Editing an antibody Fv against a Rhizobium DUF6894 protein

The binder covers a patch of a Rhizobium DUF6894 domain-containing protein where a helical face meets neighboring strands and an acidic loop. The patch mixes hydrophobic side chains with carboxylates and a few basic groups.

Target: MPRFYFNVVSDTGTVVDPDGSELATIEDARREAVQDARALMSQAILSGKDISARKIYICDEQGSLLLIVPFADTIRSAD

Starting Fv: VH: EVQLVQSGAEVKKPGDSLKISCKGSGYTFTSHWIGWVRQKPGKGLEWMGIIYPKDSDTRYSPSSLGQVSISVDKSISTAYLQWSSLKASDTAMYYCARLPLRPFLRHAFWAFEYWGQGTLVTVSS VL: QSVLTQPPSVSAAPGQKVTISCSGSNSNIRQGAVSWYQQLPETAPKLLIYENDFRASGIPDRFSGSKSGTSATLGITGLQTGDEADYYCGTYDVNSKTYVFGTGTKVTVL

Computed backbone of the complex, before any changes:
């Protein structure tokens, strides 16, 4: 199975996914990134912090960028 | 309130086996990694390993691999650290601690969020 | 191999500010999230700062964290006698695949 790396990118730098995850498809990786972004935002909100400007860069084993998942795109305004 | 309650102090001899415990409460036990950290007398903190209770995914530091066993019983929200044969150099304070939700560790967001009170293990002849 | 180096001790009078440095490398502090821990005498460590600069629940504003390059810094303002403790930085090292604690800094209140 392909291995995907999920790096968190912000204005102050990048936090690198050290191990990656074996997932069948890029669409599976996108779904994982959406769930990760929501989990990270949920905890940040409880601490009074807005991190919705962050993005997950999904990369392959060679470091090539495959997909960008902005945190803000993973949630929908309710009103 | 999140609590990690560890088993009591142990006085052992070299060659003894030992299993110490850490019971978590006040949160969903299977949703967070649990780690073990040791502190030898007069020394700093040293990471030993982590386990994810939901599926028992276990990772060890190089110094702990093959020396101790980390396990869980998720039915009673308890993690364990176990030796088959203690050495005098195993004398230390042992802490369990809760790490963040699984997605946080994928992104290297390690933090030991809540700590048990510690279990002092003394190994002497 | 990976070592997070901290000064062995720092001291200041009550009300003053102290800073504690944590020097690492490209494989740990530069690429990762830094945490800080307080260990009061004869107690378990306590999380102060996570993800470089987020305060843990219940930690007062006088504790602050920052990171630049391969170094991180813990700041303590309004120093109190109750802050006398050992302080550790920590982060994951991507090369060794190991969580590393710093060498520790003893804060003494004069």
């Amino acid at each position: 199975m392909p291995r995907f790396y999920f790096n968190v990118v912000s204005d102050t730098g990048t936090v690198v996914d050290p191990d990656g995850s074996e997932l069948a498809t890029i669409e599976d990786a996108r779904r994982e990134a959406v769930q990760d972004a929501r989990a990270l935002m949920s905890q940040a909100i409880l601490s009074g912090k807005d991190i919705s400007a962050r993005k997950i860069y999904i990369c392959d084993e060679q470091g090539s960028l495959l997909l960008i998942v902005p945190f803000a795109d993973t949630i929908r305004s309710a009103d | 309130e999140v609590q990690l309650v560890q088993s009591g102090a142990e006085v052992k001899k070299p060659g003894d086996s030992l299993k110490i415990s850490c019971k978590g409460s006040g949160y969903t036990f299977t949703s967070h990694w649990i780690g073990w950290v040791r502190q030898k007398p007069g020394k700093g903190l040293e990471w030993m390993g982590i386990i994810y209770p939901k599926d028992s995914d276990t990772r060890y530091s190089p110094s702990s691999l093959g020396q101790v066993s980390i396990s869980v019983d998720k039915s009673i929200s308890t993690a364990y650290l176990q030796w088959s044969s203690l050495k005098a150099s195993d004398t230390a304070m042992y802490y369990c601690a809760r790490l963040p939700l699984r997605p946080f560790l994928r992104h290297a967001f390690w933090a030991f969020e809540y700590w048990g009170q510690g279990t002092l293990v003394t190994v002497s002849s | 191999q990976s070592v997070l180096t901290q000064p062995p001790s720092v001291s200041a009078a009550p009300g003053q500010k102290v800073t504690i440095s944590c020097s690492g490398s490209n494989s740990n502090i530069r690429q990762g999230a830094v945490s800080w821990y307080q260990q009061l005498p004869e107690t378990a460590p306590k999380l102060l700062i996570y993800e470089n600069d987020f305060r843990a629940s219940g930690i007062p504003d006088r504790f602050s964290g920052s990171k630049s390059g391969t170094s991180a810094t813990l700041g303590i303002t309004g120093l109190q006698t109750g802050d006398e403790a050992d302080y550790y930085c920590g982060t994951y090292d991507v090369n060794s695949k190991t969580y590393v604690f710093g060498t520790g800094t003893k804060v003494t209140v004069l």

Binder residues carry HC for the heavy chain or LC for the light chain, and unprefixed residues are the target's. Numbering is sequential along each chain. All structures and outcomes here are a model's predictions, and none is a laboratory measurement.

At the start, CDR-H3 lays HC P103 and HC F104 against the helix, while HC R106, HC H107 and HC F109 reach between helix and strands. HC R59 and the light chain's first and third CDRs meet the loop from V16 to D19, and CDR-L2 lies against K49, I51 and R54. Each mutant is built on, and compared with, the reference: the best design so far, initially this Fv.

1. By the model's reckoning, the mutant with HC A108→G and LC Y92→R is a much stronger binder than the reference. Both old side chains rest on P18. In CDR-L3, the arginine trades that contact for a salt bridge with D19, while the glycine in CDR-H3 only grazes V15 and V16. LC A33, LC V94 and LC K97 gain packing on V15, V16 and P18, respectively, though LC F54 leaves I51. A positive charge plausibly suits this acidic loop, and losing a methyl may let it settle closer. Both edits are kept.

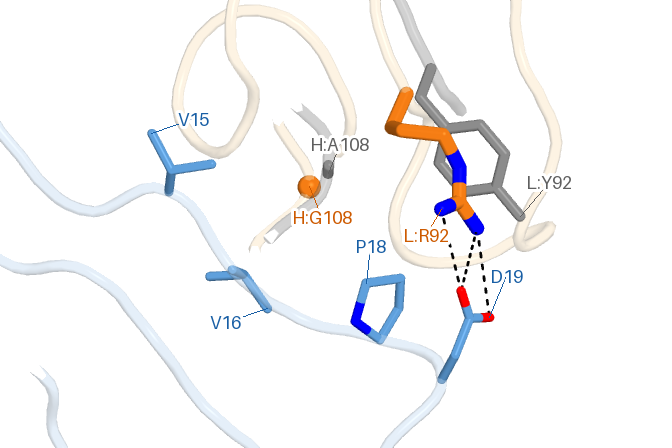
HC A108→G and LC Y92→R beside V15, V16, P18 and D19, with old side chains gray, new ones orange and target residues blue. Only one of the repeated predictions is pictured each time, with dashes for its possible hydrogen bonds; the text counts only contacts that most of the models share.

2. Applied to the reference, HC R59→K with HC R106→E is predicted to disfavor binding strongly. The lysine in CDR-H2 keeps the charge but loses the salt bridge to D19. HC R106 pairs with E32 and D36, hydrogen-bonds to S21 and lies against F6, whereas glutamate merely brushes D17. An acid is probably unwelcome among these carboxylates, although either edit could contribute. Neither is kept.

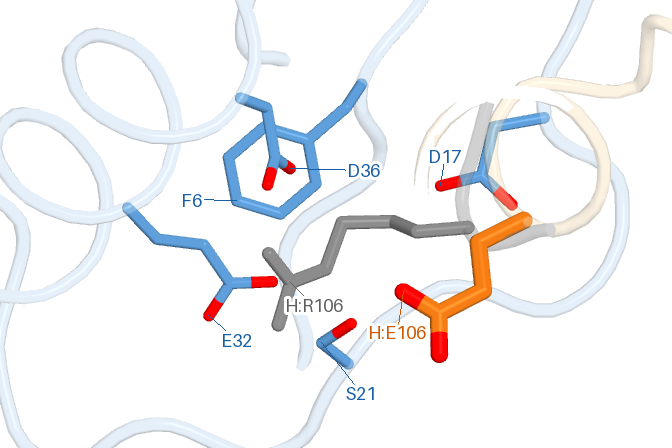
HC R106→E with target F6, D17, S21, E32 and D36.

3. If HC R106→F and LC R92→L are made, binding is expected to be compromised. The phenylalanine finds hydrophobic company in F6, V8, L40 and I56 but gives up the salt bridges to E32 and D36. The leucine sits on P18 and cannot pair with D19. The pose shifts, and HC H107 loses its hydrogen bond to the F6 backbone. Extra nonpolar contact apparently does not repay the lost polar interactions. The reference stands.

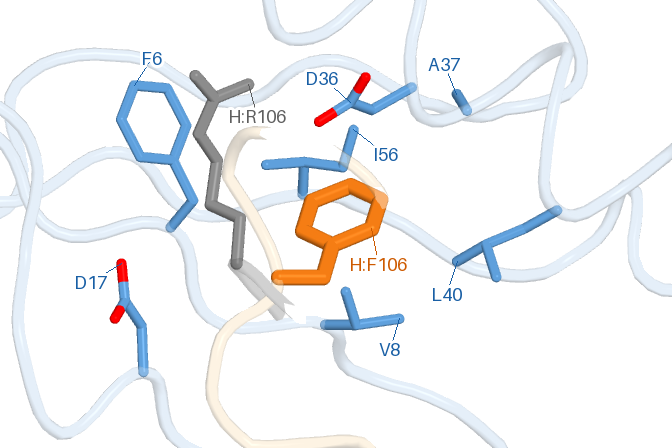
HC R106→F among target F6, V8, D36, L40 and I56.

4. Set against the reference, the mutant with LC G32→L and LC V94→I shows far inferior computed binding. In CDR-L1, the glycine only skims T14 and V15, while leucine reaches onto V16 and P18. The isoleucine retains valine's contact with V16 but not P18. LC K97 also loses P18, and LC A33 loses V15, suggesting that the added bulk displaces existing packing. Both edits are dropped.

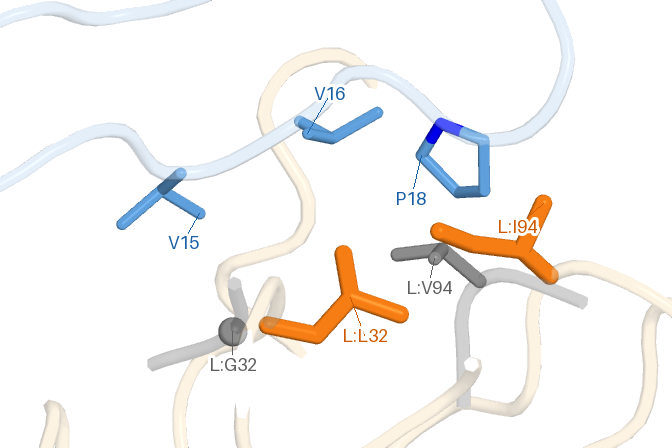
LC G32→L and LC V94→I near target V15, V16 and P18.

5. HC A111→Y with LC Q31→L gives a predicted affinity gain. The tyrosine lightly touches Q43, where alanine has no stable contact. The leucine does what the glutamine does, lying against V16 and hydrogen-bonding to it backbone to backbone. A nonpolar side chain may suit that valine better, but the contacts change too little to explain the gain or assign it to one edit. Both enter the reference.

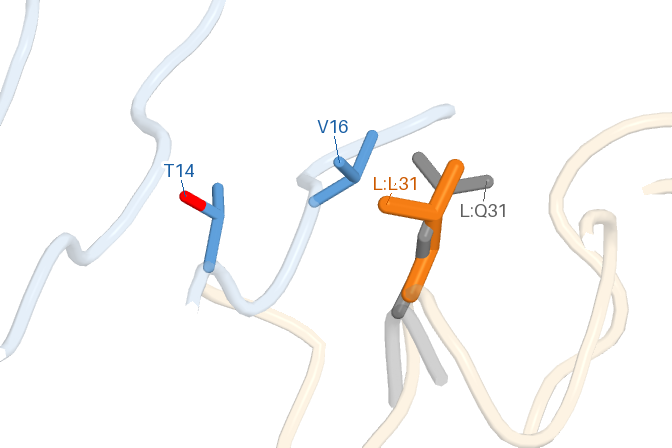
LC Q31→L beside target T14 and V16.

6. The model rates the mutant with HC H107→Y and LC R92→Y a much weaker binder than the reference. It cannot place this mutant reliably, so the new contacts are unknown. In the reference, the histidine nestles against F6, V8 and I56 and hydrogen-bonds to D36 and the F6 backbone, an arrangement the larger tyrosine may be unable to copy. The LC reversion also removes a charge paired with D19. Neither edit is kept.

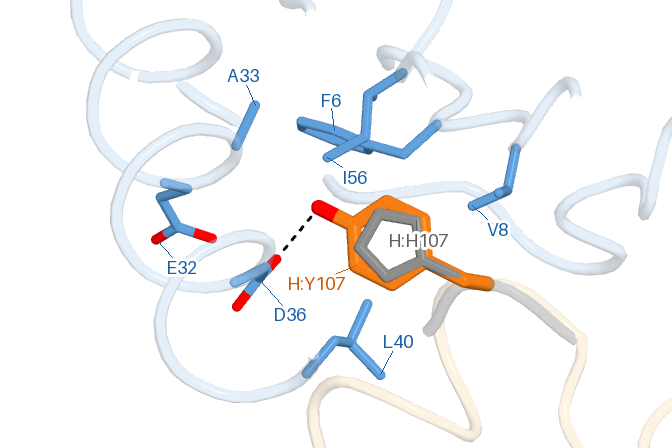
HC H107→Y with target F6, V8, D36, L40 and I56.

7. Introducing HC F109→N and LC L31→W sharply disfavors modelled binding. The phenylalanine covers V8 and V15 on the strands, while the small, polar asparagine scarcely reaches V15 and L40. The tryptophan preserves the contacts with V16 and adds T14. Lost hydrophobic cover at HC 109 therefore seems the likelier cause, though the tryptophan is not tested alone. The reference is unchanged.

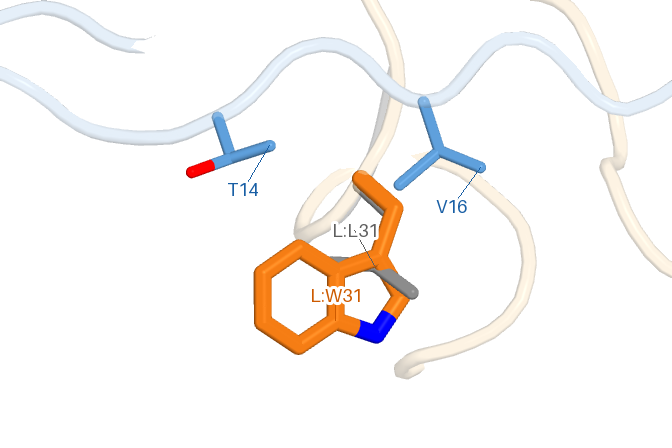
LC L31→W beside target T14 and V16.

8. With HC L101→Q and HC L105→P in place, binding is expected to improve. Neither CDR-H3 position holds a lasting contact with the target, before or after. Their neighbors HC P103 and HC H107, however, both gain packing against L40. The effect looks indirect: proline may restrict the loop to a useful shape, and glutamine may tolerate solvent better than leucine. Both edits are carried forward.

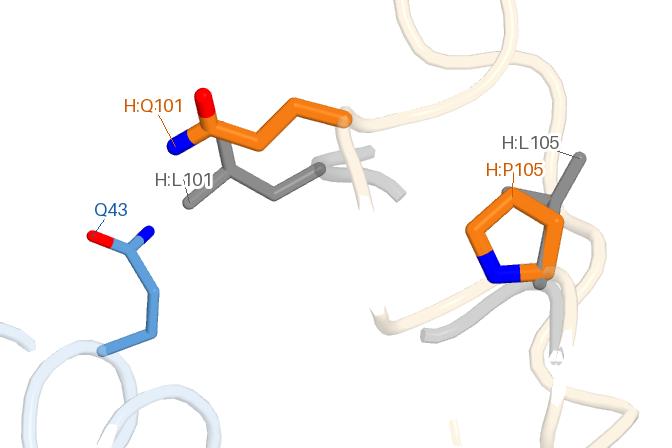
HC L101→Q and HC L105→P with target Q43.

9. The mutant with HC R59→E and LC G32→E is compared with the reference, and its predicted binding is far inferior. No dependable pose emerges, so any explanation rests on the old contacts. HC R59 pairs with D19, which a glutamate would be likely to repel. The LC edit adds bulk and charge where glycine lies close to T14 and V15. Both are discarded.

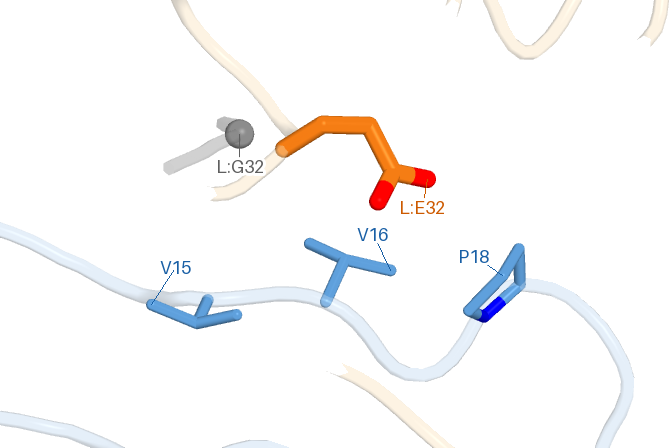
LC G32→E with target V15, V16 and P18.

10. HC P103→E with LC R30→Q gives a predicted affinity loss. The proline lies on the helix at D36, A39 and L40. Glutamate loses L40 and brings its negative charge close to D36, probably at an electrostatic cost. HC R106 also comes off F6, and HC H107 off L40. LC 30 only brushes T14 with either side chain. The reference stays.

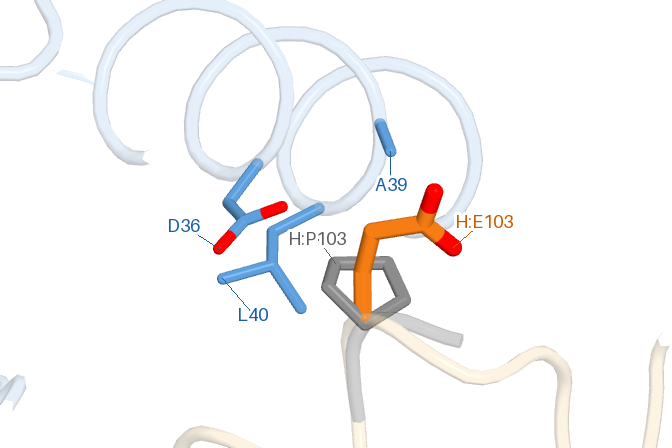
HC P103→E beside target D36, A39 and L40.

11. In the model's estimate, HC F104→E with LC Y50→L makes a weaker binder than the reference. The phenylalanine leans on L40 and Q43, whereas glutamate finds no steady partner. The LC framework edit exchanges a faint touch on S47 for packing on Q43. HC R102 gains salt bridges with E32 and D36, but HC P103 loses A39 and HC H107 loses L40 and I56. The new ion pairs seem not to offset the lost packing, and neither edit is retained.

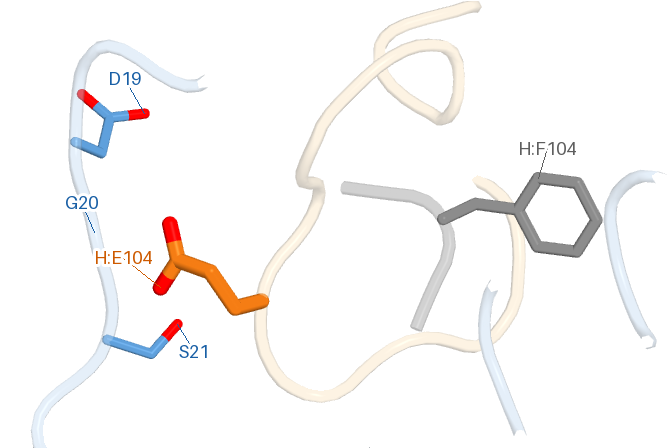
HC F104→E with target D19, G20 and S21, the old binder overlaid on the new pose.

12. Applied to the reference, HC P103→N with LC F54→L heavily disfavors computed binding. The asparagine hydrogen-bonds to D36 and keeps A39, but both it and HC H107 are now off L40. In CDR-L2, leucine rests on K49 as the phenylalanine does. Gains elsewhere, including a hydrogen bond from HC Y111 to Q43, do not compensate. Proline's rigidity may matter, since the contacts alone hardly explain so large a drop. The reference holds.

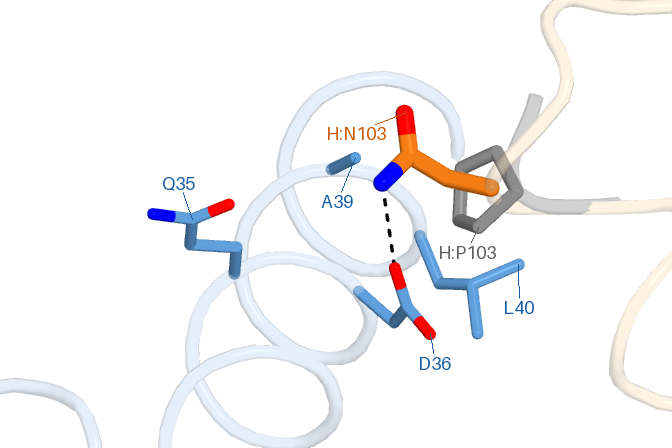
HC P103→N near target Q35, D36, A39 and L40.

13. If HC F104→S and HC G108→A are made, the prediction is that binding suffers. Serine gives up the ring's contacts with L40 and Q43, and its backbone hydrogen-bonds to D36. The restored alanine meets D17, where glycine skims V15 and V16. The binder shifts, bringing HC R102 to E32 and D36 while HC R106 loses F6 and S21. As in mutant 11, the ring may be needed to seat CDR-H3, though the added methyl could also move it. Both edits are dropped.

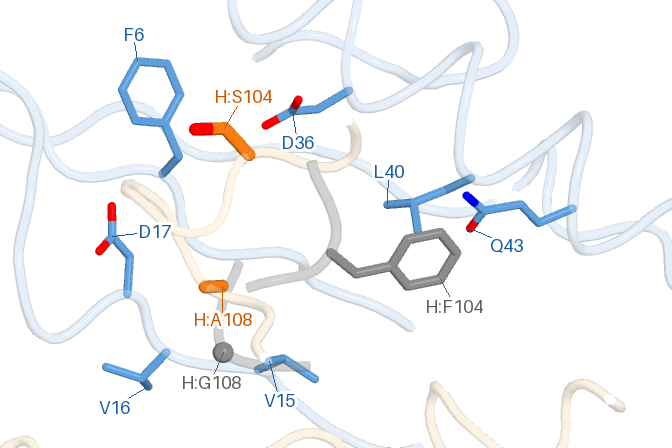
HC F104→S and HC G108→A with target V15, V16, D17, D36, L40 and Q43.

14. Next to the reference, the mutant with HC R106→T and LC V94→L has far inferior modelled binding. Threonine keeps a hydrogen bond to S21 and touches D19, but the salt bridges with E32 and D36 disappear. The leucine preserves valine's packing on V16 and P18. The pose moves, taking HC F104 off L40 and Q43 and breaking the bond from HC H107 to the F6 backbone. This again suggests that the arginine is an anchor. Neither edit is kept.

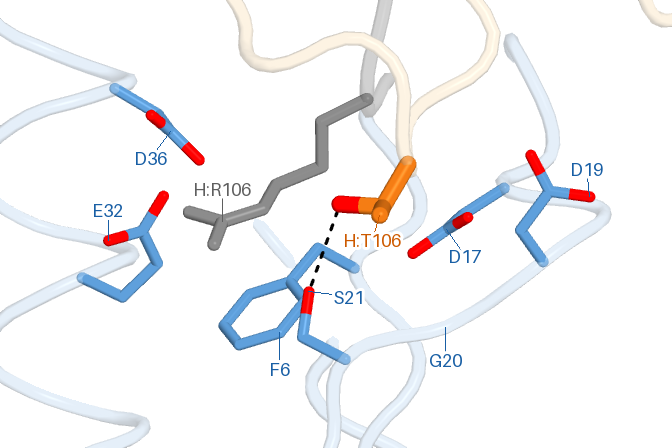
HC R106→T with target F6, D19, S21, E32 and D36.

15. LC L31→G with LC R92→H lowers predicted affinity. Glycine retains the backbone hydrogen bond to V16 but has no side chain to lay against it. Histidine bonds to the V16 backbone and rests on P18 instead of pairing with D19, and LC K97 loses P18. Being shorter and mostly neutral, histidine is probably a poor substitute for arginine here, though the lost leucine may count too. The reference remains.

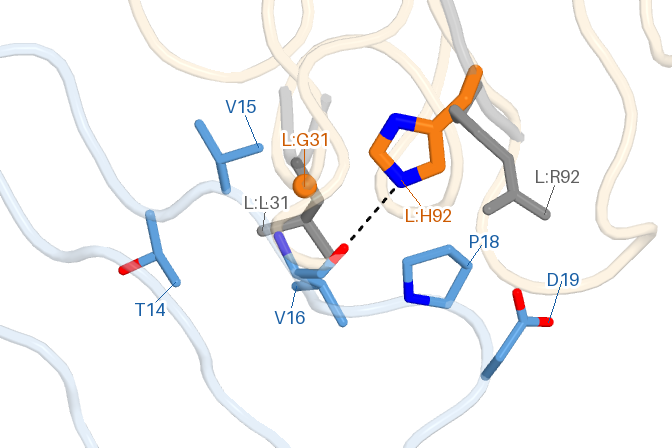
LC L31→G and LC R92→H along target T14, V15, V16, P18 and D19.

16. As the model sees it, the mutant with HC P103→L and LC G32→S binds much more weakly than the reference. Of proline's partners D36, A39 and L40, leucine keeps only D36, and HC H107 again loses L40. Hydrophobicity alone does not appear to replace the proline ring. The serine, like glycine, only grazes V15, but neighboring LC A33 loses its packing there. Both edits are set aside.

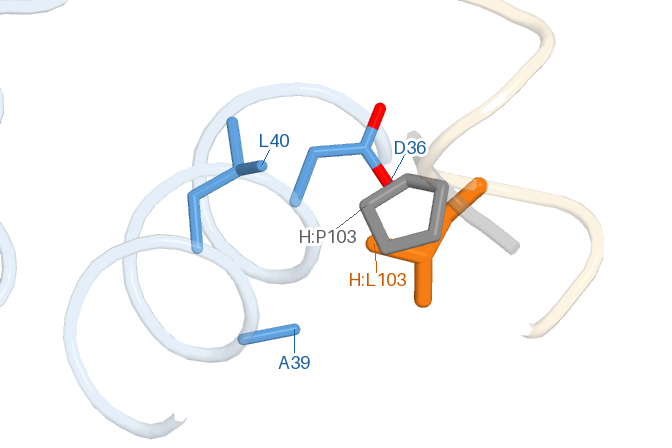
HC P103→L beside target D36, A39 and L40.

17. Adding HC H107→Q and HC F109→Y to the reference greatly disfavors predicted binding. Glutamine still contacts F6 and V8 and hydrogen-bonds to D36, but it misses L40, I56 and the bond to the F6 backbone. Tyrosine keeps phenylalanine's contacts with V8, V15 and L40. Among other losses, LC E51 parts from R54. An amide seems to mimic histidine only partly, and the tyrosine hydroxyl may be costly in nonpolar surroundings. Neither is adopted.

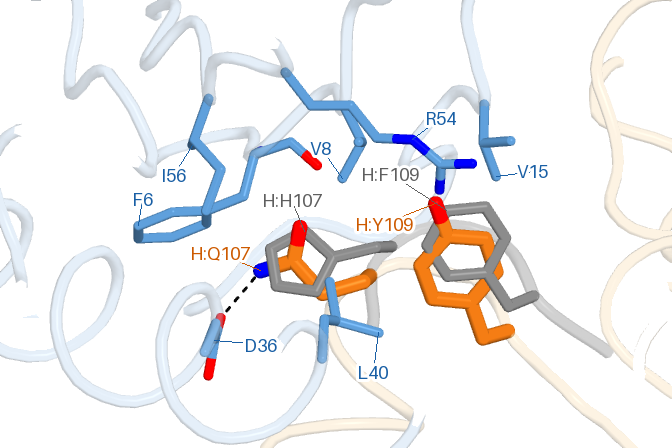
HC H107→Q and HC F109→Y among target F6, V8, V15, D36, L40, R54 and I56.

18. With LC A33→I and LC E51→D, binding is expected to be impaired. Each position keeps its partner: isoleucine rests on V15, and aspartate pairs with R54. LC Y50 gains a hydrogen bond to S47 and LC D53 a salt bridge to K49, while HC P103 loses L40. These contacts do not clearly explain the decline, though a bulkier residue and a shorter acid may subtly alter the fit. The reference is retained.

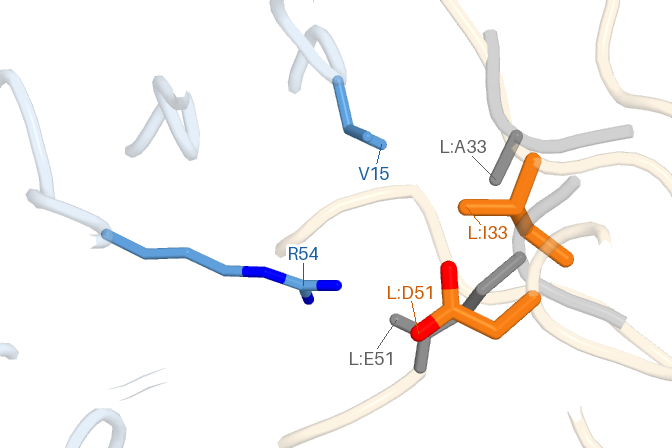
LC A33→I and LC E51→D with target V15 and R54.

The best design overall is mutant 8, which carries HC L101→Q, HC L105→P, HC A108→G, HC A111→Y, LC Q31→L and LC Y92→R. It is predicted to bind far better than the starting Fv, and its interface is modelled with confidence.

Final Fv: VH: EVQLVQSGAEVKKPGDSLKISCKGSGYTFTSHWIGWVRQKPGKGLEWMGIIYPKDSDTRYSPSSLGQVSISVDKSISTAYLQWSSLKASDTAMYYCARLPQRPFPRHGFWYFEYWGQGTLVTVSS VL: QSVLTQPPSVSAAPGQKVTISCSGSNSNIRLGAVSWYQQLPETAPKLLIYENDFRASGIPDRFSGSKSGTSATLGITGLQTGDEADYYCGTRDVNSKTYVFGTGTKVTVL

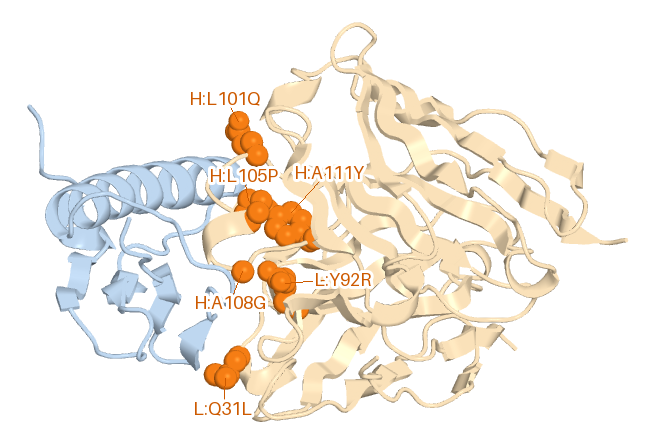
The final complex, with the target pale blue, the binder pale orange and side chains that differ from the start as orange spheres.

The predictions favor a binder that meets this target's acids with arginines and fits its hydrophobic patch closely. Because the edits come in pairs, the preference at any single position is an inference. CDR-H3 carries the center of the interface. HC 106 favors arginine for E32 and D36, and HC 107 favors histidine, which hydrogen-bonds to D36 and the F6 backbone while packing among nonpolar residues. Proline at HC 103 and phenylalanine at HC 104 cover the helix around L40, and phenylalanine at HC 109 links it to V8 and V15. Glutamine at HC 101, proline at HC 105, glycine at HC 108 and tyrosine at HC 111 accompany predicted gains with little direct contact, perhaps by shaping the loop.

Around that center, the model prefers arginines at HC 59 and LC 92 for D19, leucine at LC 31 against V16, and glutamate at LC 51 for R54. It also prefers the compact LC G32, LC A33 and LC V94 along the stretch from V15 to P18. It disfavors extra bulk at those three positions, acids facing D19, E32 or D36, and polar replacements for the CDR-H3 phenylalanines. New contacts elsewhere do not raise predicted affinity in any mutant that loosens the hold of CDR-H3 on F6 or L40.